Scientist: The target is the stress-response A/B barrel domain of Arabidopsis thaliana DABB1: VEHVVLFKLNDDDVDSGKINSMVNGINELVNLDQVLHLYCGSIHRLITTTASDFTHVLHSRYRSKEDLNAYAIHPDHVRVVKESESIREDIMAVDW

The starting minibinder has 94 residues: GLSEKDFKKMMNAKSPKEFISLMSSAANRLIKEFEKDKNLAREAYDGFEILIIAAAKYYRKMKKVSPKEAEKMIDGAKKILSSFLEKYYKLLAQ

Modelled complex:
Amino acid sequence: VEHVVLFKLNDDDVDSGKINSMVNGINELVNLDQVLHLYCGSIHRLITTTASDFTHVLHSRYRSKEDLNAYAIHPDHVRVVKESESIREDIMAVDW
Amino acid sequence: GLSEKDFKKMMNAKSPKEFISLMSSAANRLIKEFEKDKNLAREAYDGFEILIIAAAKYYRKMKKVSPKEAEKMIDGAKKILSSFLEKYYKLLAQ
């Protein structure tokens, strides 16, 4: 199961530290038993701010939908979501 | 890789069917380029991100006009993305 989340993070320069904390916190979730692969980072090139609302991407892989659901309710994941809530202007998740 | 022009072309598709055709063509090109030059793994993955963003944005636009067509489009896009990732990871393992 592939899990992709597109984030529009607050692009004001007021707190680049919170963006870095969210990205680092999400990447640490690769260590959870349910996660086969996980990467979070800025959208690297070519999509100008005028062409895209989204600024960051999470891509992760799971053995099953059940493991994806277990990841979603894992305390470490819930903590990262809560700590980054203030900087998320928009999200879109796609699973397949 | 994919360029801003490729992204704009997909976003300007006049129909969900045209969008899927453009997205499929772009995905195949990324895989062919990576197949020819293993140093292009990062460029191929960057292109995958552009494909996802294009599909997400086109879906939101289409959902406002025809939710049923939007769901058909995103299901087609998921098939393209699954095929891309299968080929991508196979090439990485070589």

Where do they meet?

Colleague: Binder helices 3 and 4 cover target strands bearing the nonpolar Val4, Leu6, Val57, Met92, Val94 and Trp96, while helix 1 reaches target Ile47. The structures and binding effects here are all computed, with no experimental measurement behind them.

Scientist: In helix 3, Ala56 touches target Met92. What happens to binding with the mutation Ala56Leu?

Colleague: It is predicted to rise, making this candidate the working design. Leucine reaches target Leu6 and Val94 as well as Met92, probably filling hydrophobic space that alanine leaves empty.

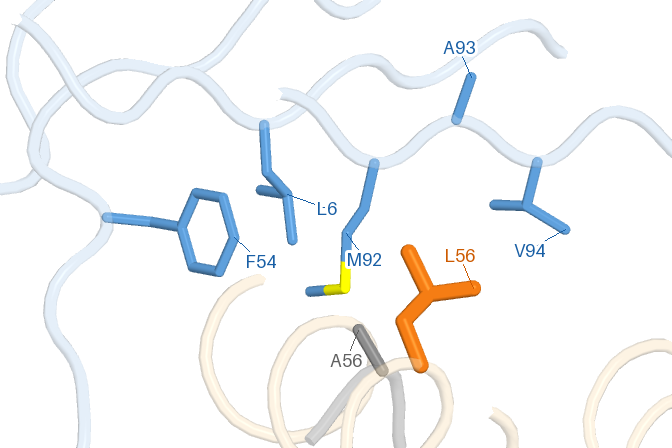
Ala56Leu, with the old side chain gray, the new one orange, and target Leu6, Phe54, Met92, Ala93 and Val94 blue. In every panel, a dashed line is a polar contact in that particular model; the text goes by what most predictions agree on, which may be fewer bonds.

Scientist: Phe7 in helix 1 meets target Ala51, and Phe48 in helix 3 meets target His59 and Trp96. Is Phe7Leu with Phe48Trp worth it?

Colleague: Not for binding; no change is expected, so both phenylalanines stay. The replacements keep those partners and tryptophan adds target Val4, but binder Leu85 loses target Trp96, perhaps offsetting the gain.

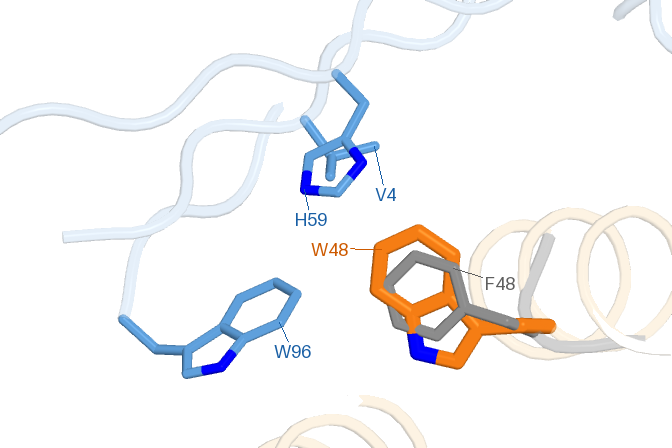
Phe48Trp beside target Val4, His59 and Trp96.

Scientist: Glu49 in helix 3 grazes target Ile43 and Val57, while Ile74 in helix 4 has no lasting target contact. Would Glu49Leu with Ile74Leu be an improvement?

Colleague: Yes, a predicted improvement, and both carry forward. Leu49 settles against target Ile43 and Val57, while Leu74 still lacks a partner. Replacing a charge beside nonpolar residues plausibly helps, though neither mutation is assessed alone.

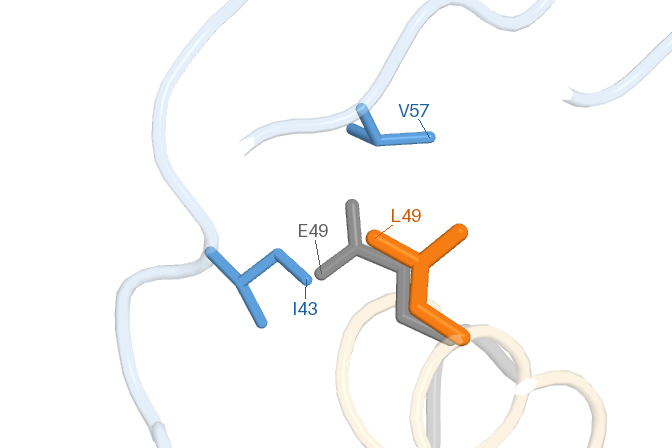
Glu49Leu beside target Ile43 and Val57.

Scientist: In helix 3, Arg42 touches target His44 and hydrogen-bonds to the target's Ser42 backbone, and Ile53 touches target Leu6. Does Arg42Lys with Ile53Val make a better binder?

Colleague: Yes, as modelled, and both join the working design. The pose shifts: Val53 meets target Ile43 and Val57, and binder Glu4 and Tyr45 gain hydrogen bonds to target Thr48 and His37, respectively. Lys42 sits near the like-charged target Arg45. The new seating may outweigh that repulsion, but neither mutation can take sole credit.

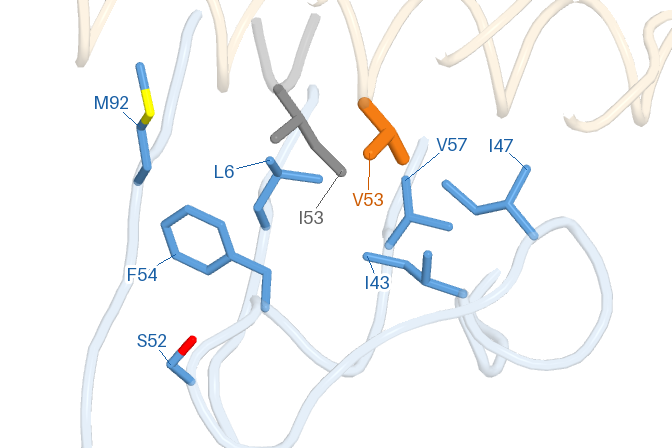
Ile53Val among target residues including Leu6, Ile43 and Val57.

Scientist: Arg60 in helix 3 lies against target Phe54 and Met92 and forms a salt bridge with target Asp90. Is Arg60Phe worth pursuing?

Colleague: No, it is predicted to bind worse. Of those partners, phenylalanine keeps only Met92, suggesting that a ring cannot make up for the lost charge pair.

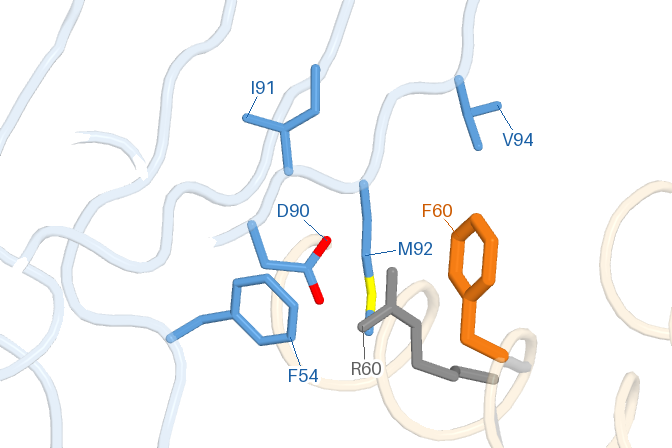
Arg60Phe near target Phe54, Asp90 and Met92.

Scientist: Phe34 in helix 2 has no regular target partner. What happens to binding with Phe34Leu?

Colleague: It is expected to stay put, so Phe34 remains. Leucine doesn't engage the target either, which probably explains the tie.

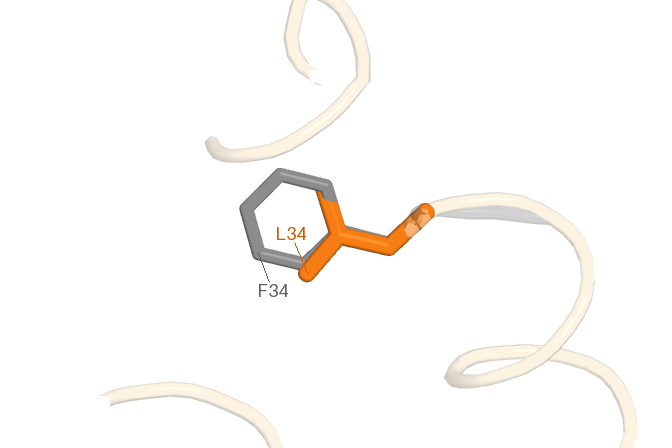
Phe34Leu, with no target residue close enough to draw.

Scientist: Binder Leu49 now contacts target Tyr39, Leu46 and Val57, and Tyr89 in helix 4 rests on target Arg61. Is Leu49Ile with Tyr89Arg worth it?

Colleague: Probably not; binding is predicted to fall. Ile49 misses target Tyr39, while Arg89 pairs with target Glu2 but lies against the positive Arg61. Poorer packing, repulsion or both could be responsible.

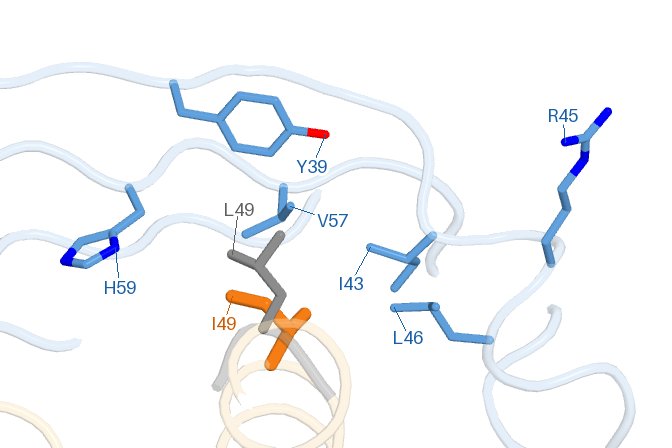
Leu49Ile among target residues including Tyr39, Leu46 and Val57.

Scientist: Binder Lys42 is near target Arg45, and Ile52 in helix 3 touches target Val4 and His59. Would Lys42Arg with Ile52Ala improve on the working design?

Colleague: No, the predictions are roughly equal, so neither is kept. Arg42 has no stable partner, and Ala52 retains only target Val4. Reduced repulsion might balance reduced packing.

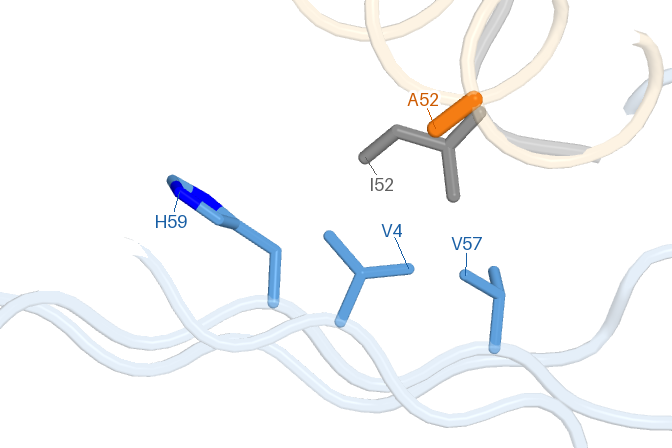
Ile52Ala beside target Val4, Val57 and His59.

Scientist: Glu4 in helix 1 touches target Ile47 and Thr48, hydrogen-bonding to the latter's backbone. Does Glu4Asp, with Lys42Glu beside target Arg45, make a better binder?

Colleague: No, it is computed to be poorer. Glu42 forms a salt bridge with target Arg45, but the pose shifts, Asp4 moves to target Thr49, and binder Tyr45 loses target His37. The rearrangement may cost more than the bridge provides.

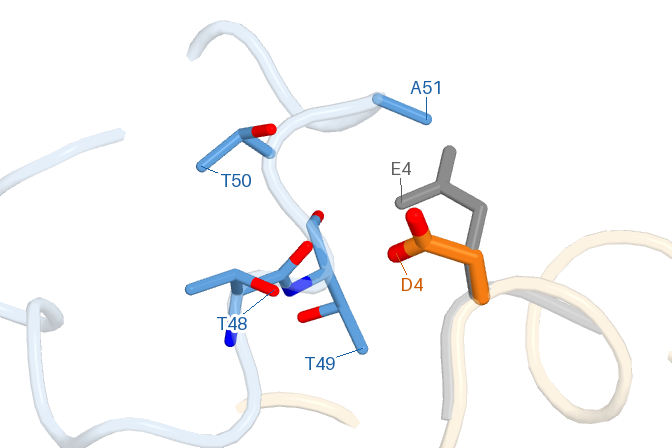
Glu4Asp near target Thr48, Thr49, Thr50 and Ala51, with the old binder laid onto the new pose.

Scientist: In the working design, binder Leu74 now reaches target Val94. Is Leu74Met worth pursuing?

Colleague: No, predicted binding is worse. Methionine only brushes that valine, and binder Ile52, Val53 and Leu56 each lose a partner. Leucine's branched shape may support the surrounding packing better than a flexible chain.

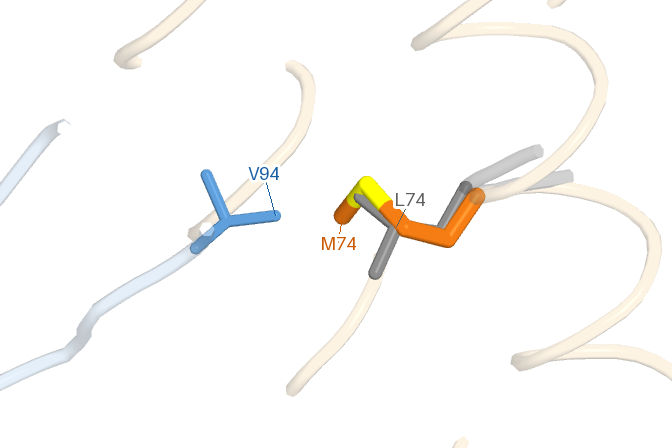
Leu74Met beside target Val94.

Scientist: Binder Phe48 rests on target His59, and Lys78 in helix 4 meets target Trp96 through packing and a backbone hydrogen bond. What happens with Phe48Leu plus Lys78Arg?

Colleague: Predicted binding drops sharply. The pose shifts and Leu48 has no firm contact, although Arg78 touches target Val94 and Trp96 and hydrogen-bonds to the target's Asp95 backbone. Losing the ring is a plausible cause, but the arginine could contribute.

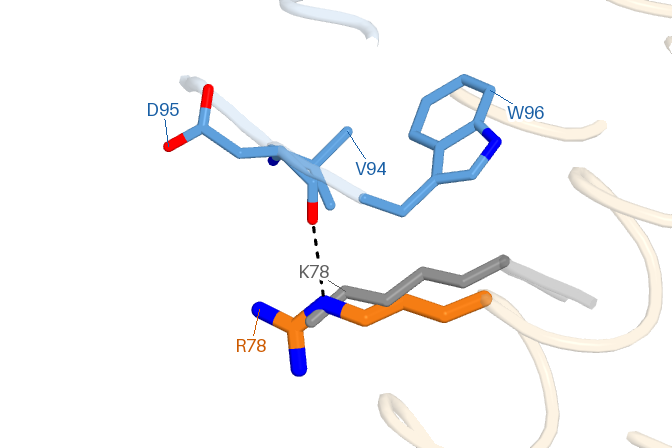
Lys78Arg beside target Val94, Asp95 and Trp96.

Scientist: Met11 in helix 1 has no consistent target contact, while Asp46 in helix 3 salt-bridges target Arg45 and touches target Leu46. Would Met11Leu with Asp46Glu be an improvement?

Colleague: No, a predicted step backward. Leu11 finds no partner, and Glu46 keeps target Leu46 but loses the bridge. Glutamate's extra length may misplace the charge, though an effect from Leu11 remains possible.

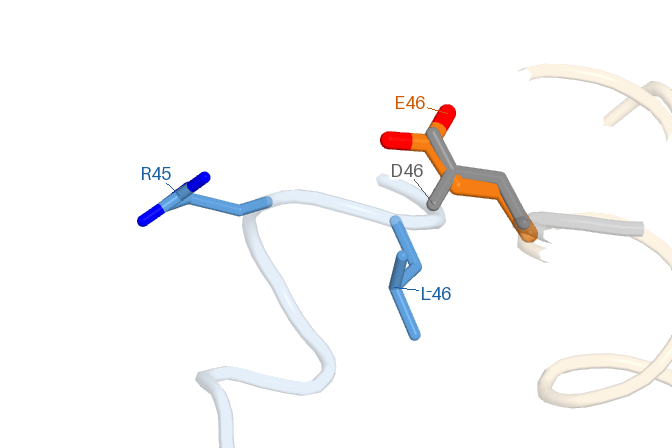
Asp46Glu beside target Arg45 and Leu46.

Scientist: Binder Lys42 and Asp46 both neighbor target Arg45. Does Lys42Arg with Asp46Phe make a better binder?

Colleague: No, it is modelled as slightly poorer. Arg42 again lacks a partner, and Phe46 lies against target Tyr39 and Leu46. That packing may partly repay the missing salt bridge.

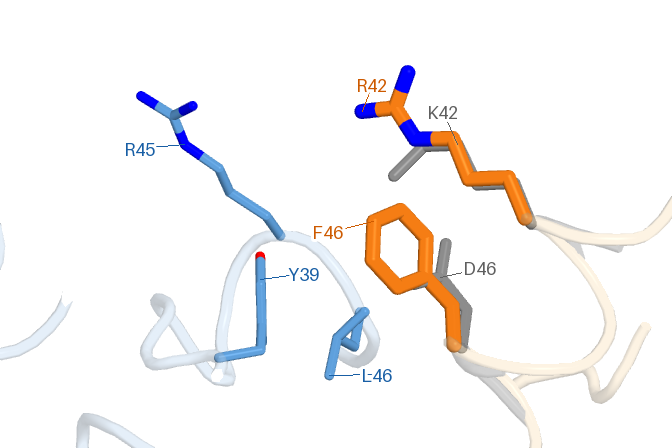
Asp46Phe and Lys42Arg near target Tyr39, Arg45 and Leu46.

Scientist: In helix 3, Phe48 contacts target His59 and Tyr59 contacts target Met92. Is Phe48Asn with Tyr59Trp worth pursuing?

Colleague: No, it is expected to bind far worse. Trp59 adds target Val94, but Asn48 loses hold of the target. Since the candidate with tryptophan at 48 holds level, an aromatic ring seems important there, although every change at that position comes with a second mutation.

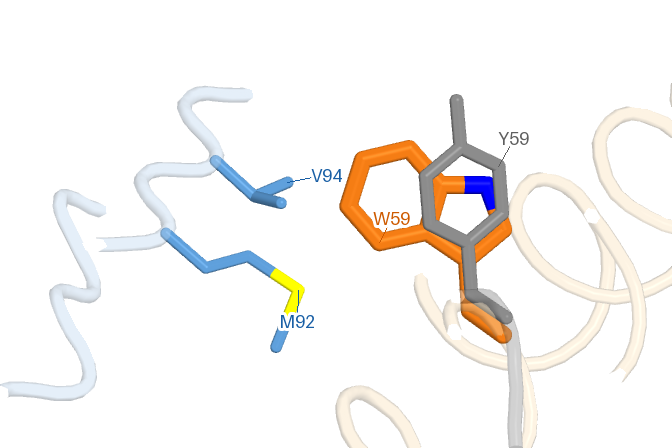
Tyr59Trp beside target Met92 and Val94.

Scientist: Binder Asp46 pairs with target Arg45, and binder Tyr89 leans on target Arg61. Is Asp46Val with Tyr89Glu worth it?

Colleague: Probably not; weaker binding is predicted. Val46 keeps only target Leu46, while Glu89 forms a salt bridge with target Arg61. That new pair apparently cannot replace the aspartate's bridge and the tyrosine's packing together.

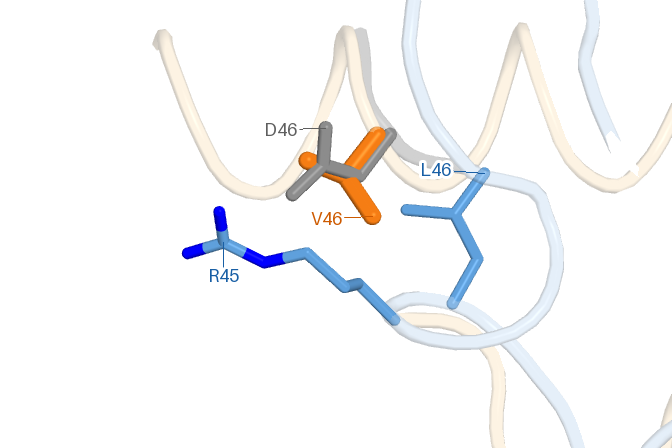
Asp46Val beside target Arg45 and Leu46.

Scientist: Which design comes out best overall?

Colleague: The one carrying Arg42Lys, Glu49Leu, Ile53Val, Ala56Leu and Ile74Leu. It is predicted to bind far better than the start, with a confidently modelled interface. Its sequence is: GLSEKDFKKMMNAKSPKEFISLMSSAANRLIKEFEKDKNLAKEAYDGFLILIVAALKYYRKMKKVSPKEAEKMLDGAKKILSSFLEKYYKLLAQ

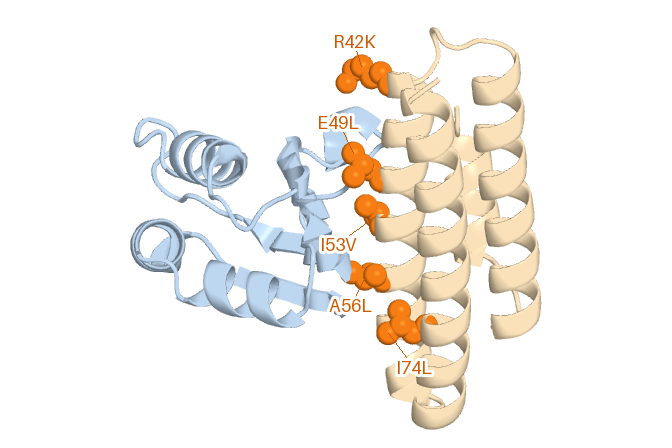
The whole final complex, with the target pale blue, the binder pale orange and side chains that differ from the start as orange spheres.

Scientist: So what does this target want from a binder?

Colleague: The predictions favor a closely fitted nonpolar center. The clearest case is binder Leu56, against target Val4, Leu6, Met92 and Val94. Alongside it, binder Leu49 and Val53 cover target Val57, Leu74 meets target Val94, and an aromatic ring at 48 rests on target His59.

Around that center, they favor binder Arg60 and Asp46 pairing with target Asp90 and Arg45, respectively, and tyrosine at 89 against target Arg61. The preferred pose lets binder Glu4 hydrogen-bond to the target's Thr48 backbone, and Tyr45 to target His37 and His59.

They argue against phenylalanine at binder position 60 and methionine at 74 and, less directly, against removing the ring at 48, replacing Asp46 or putting a charge at 89. A new salt bridge is no assurance of better predicted binding when existing contacts are lost with it.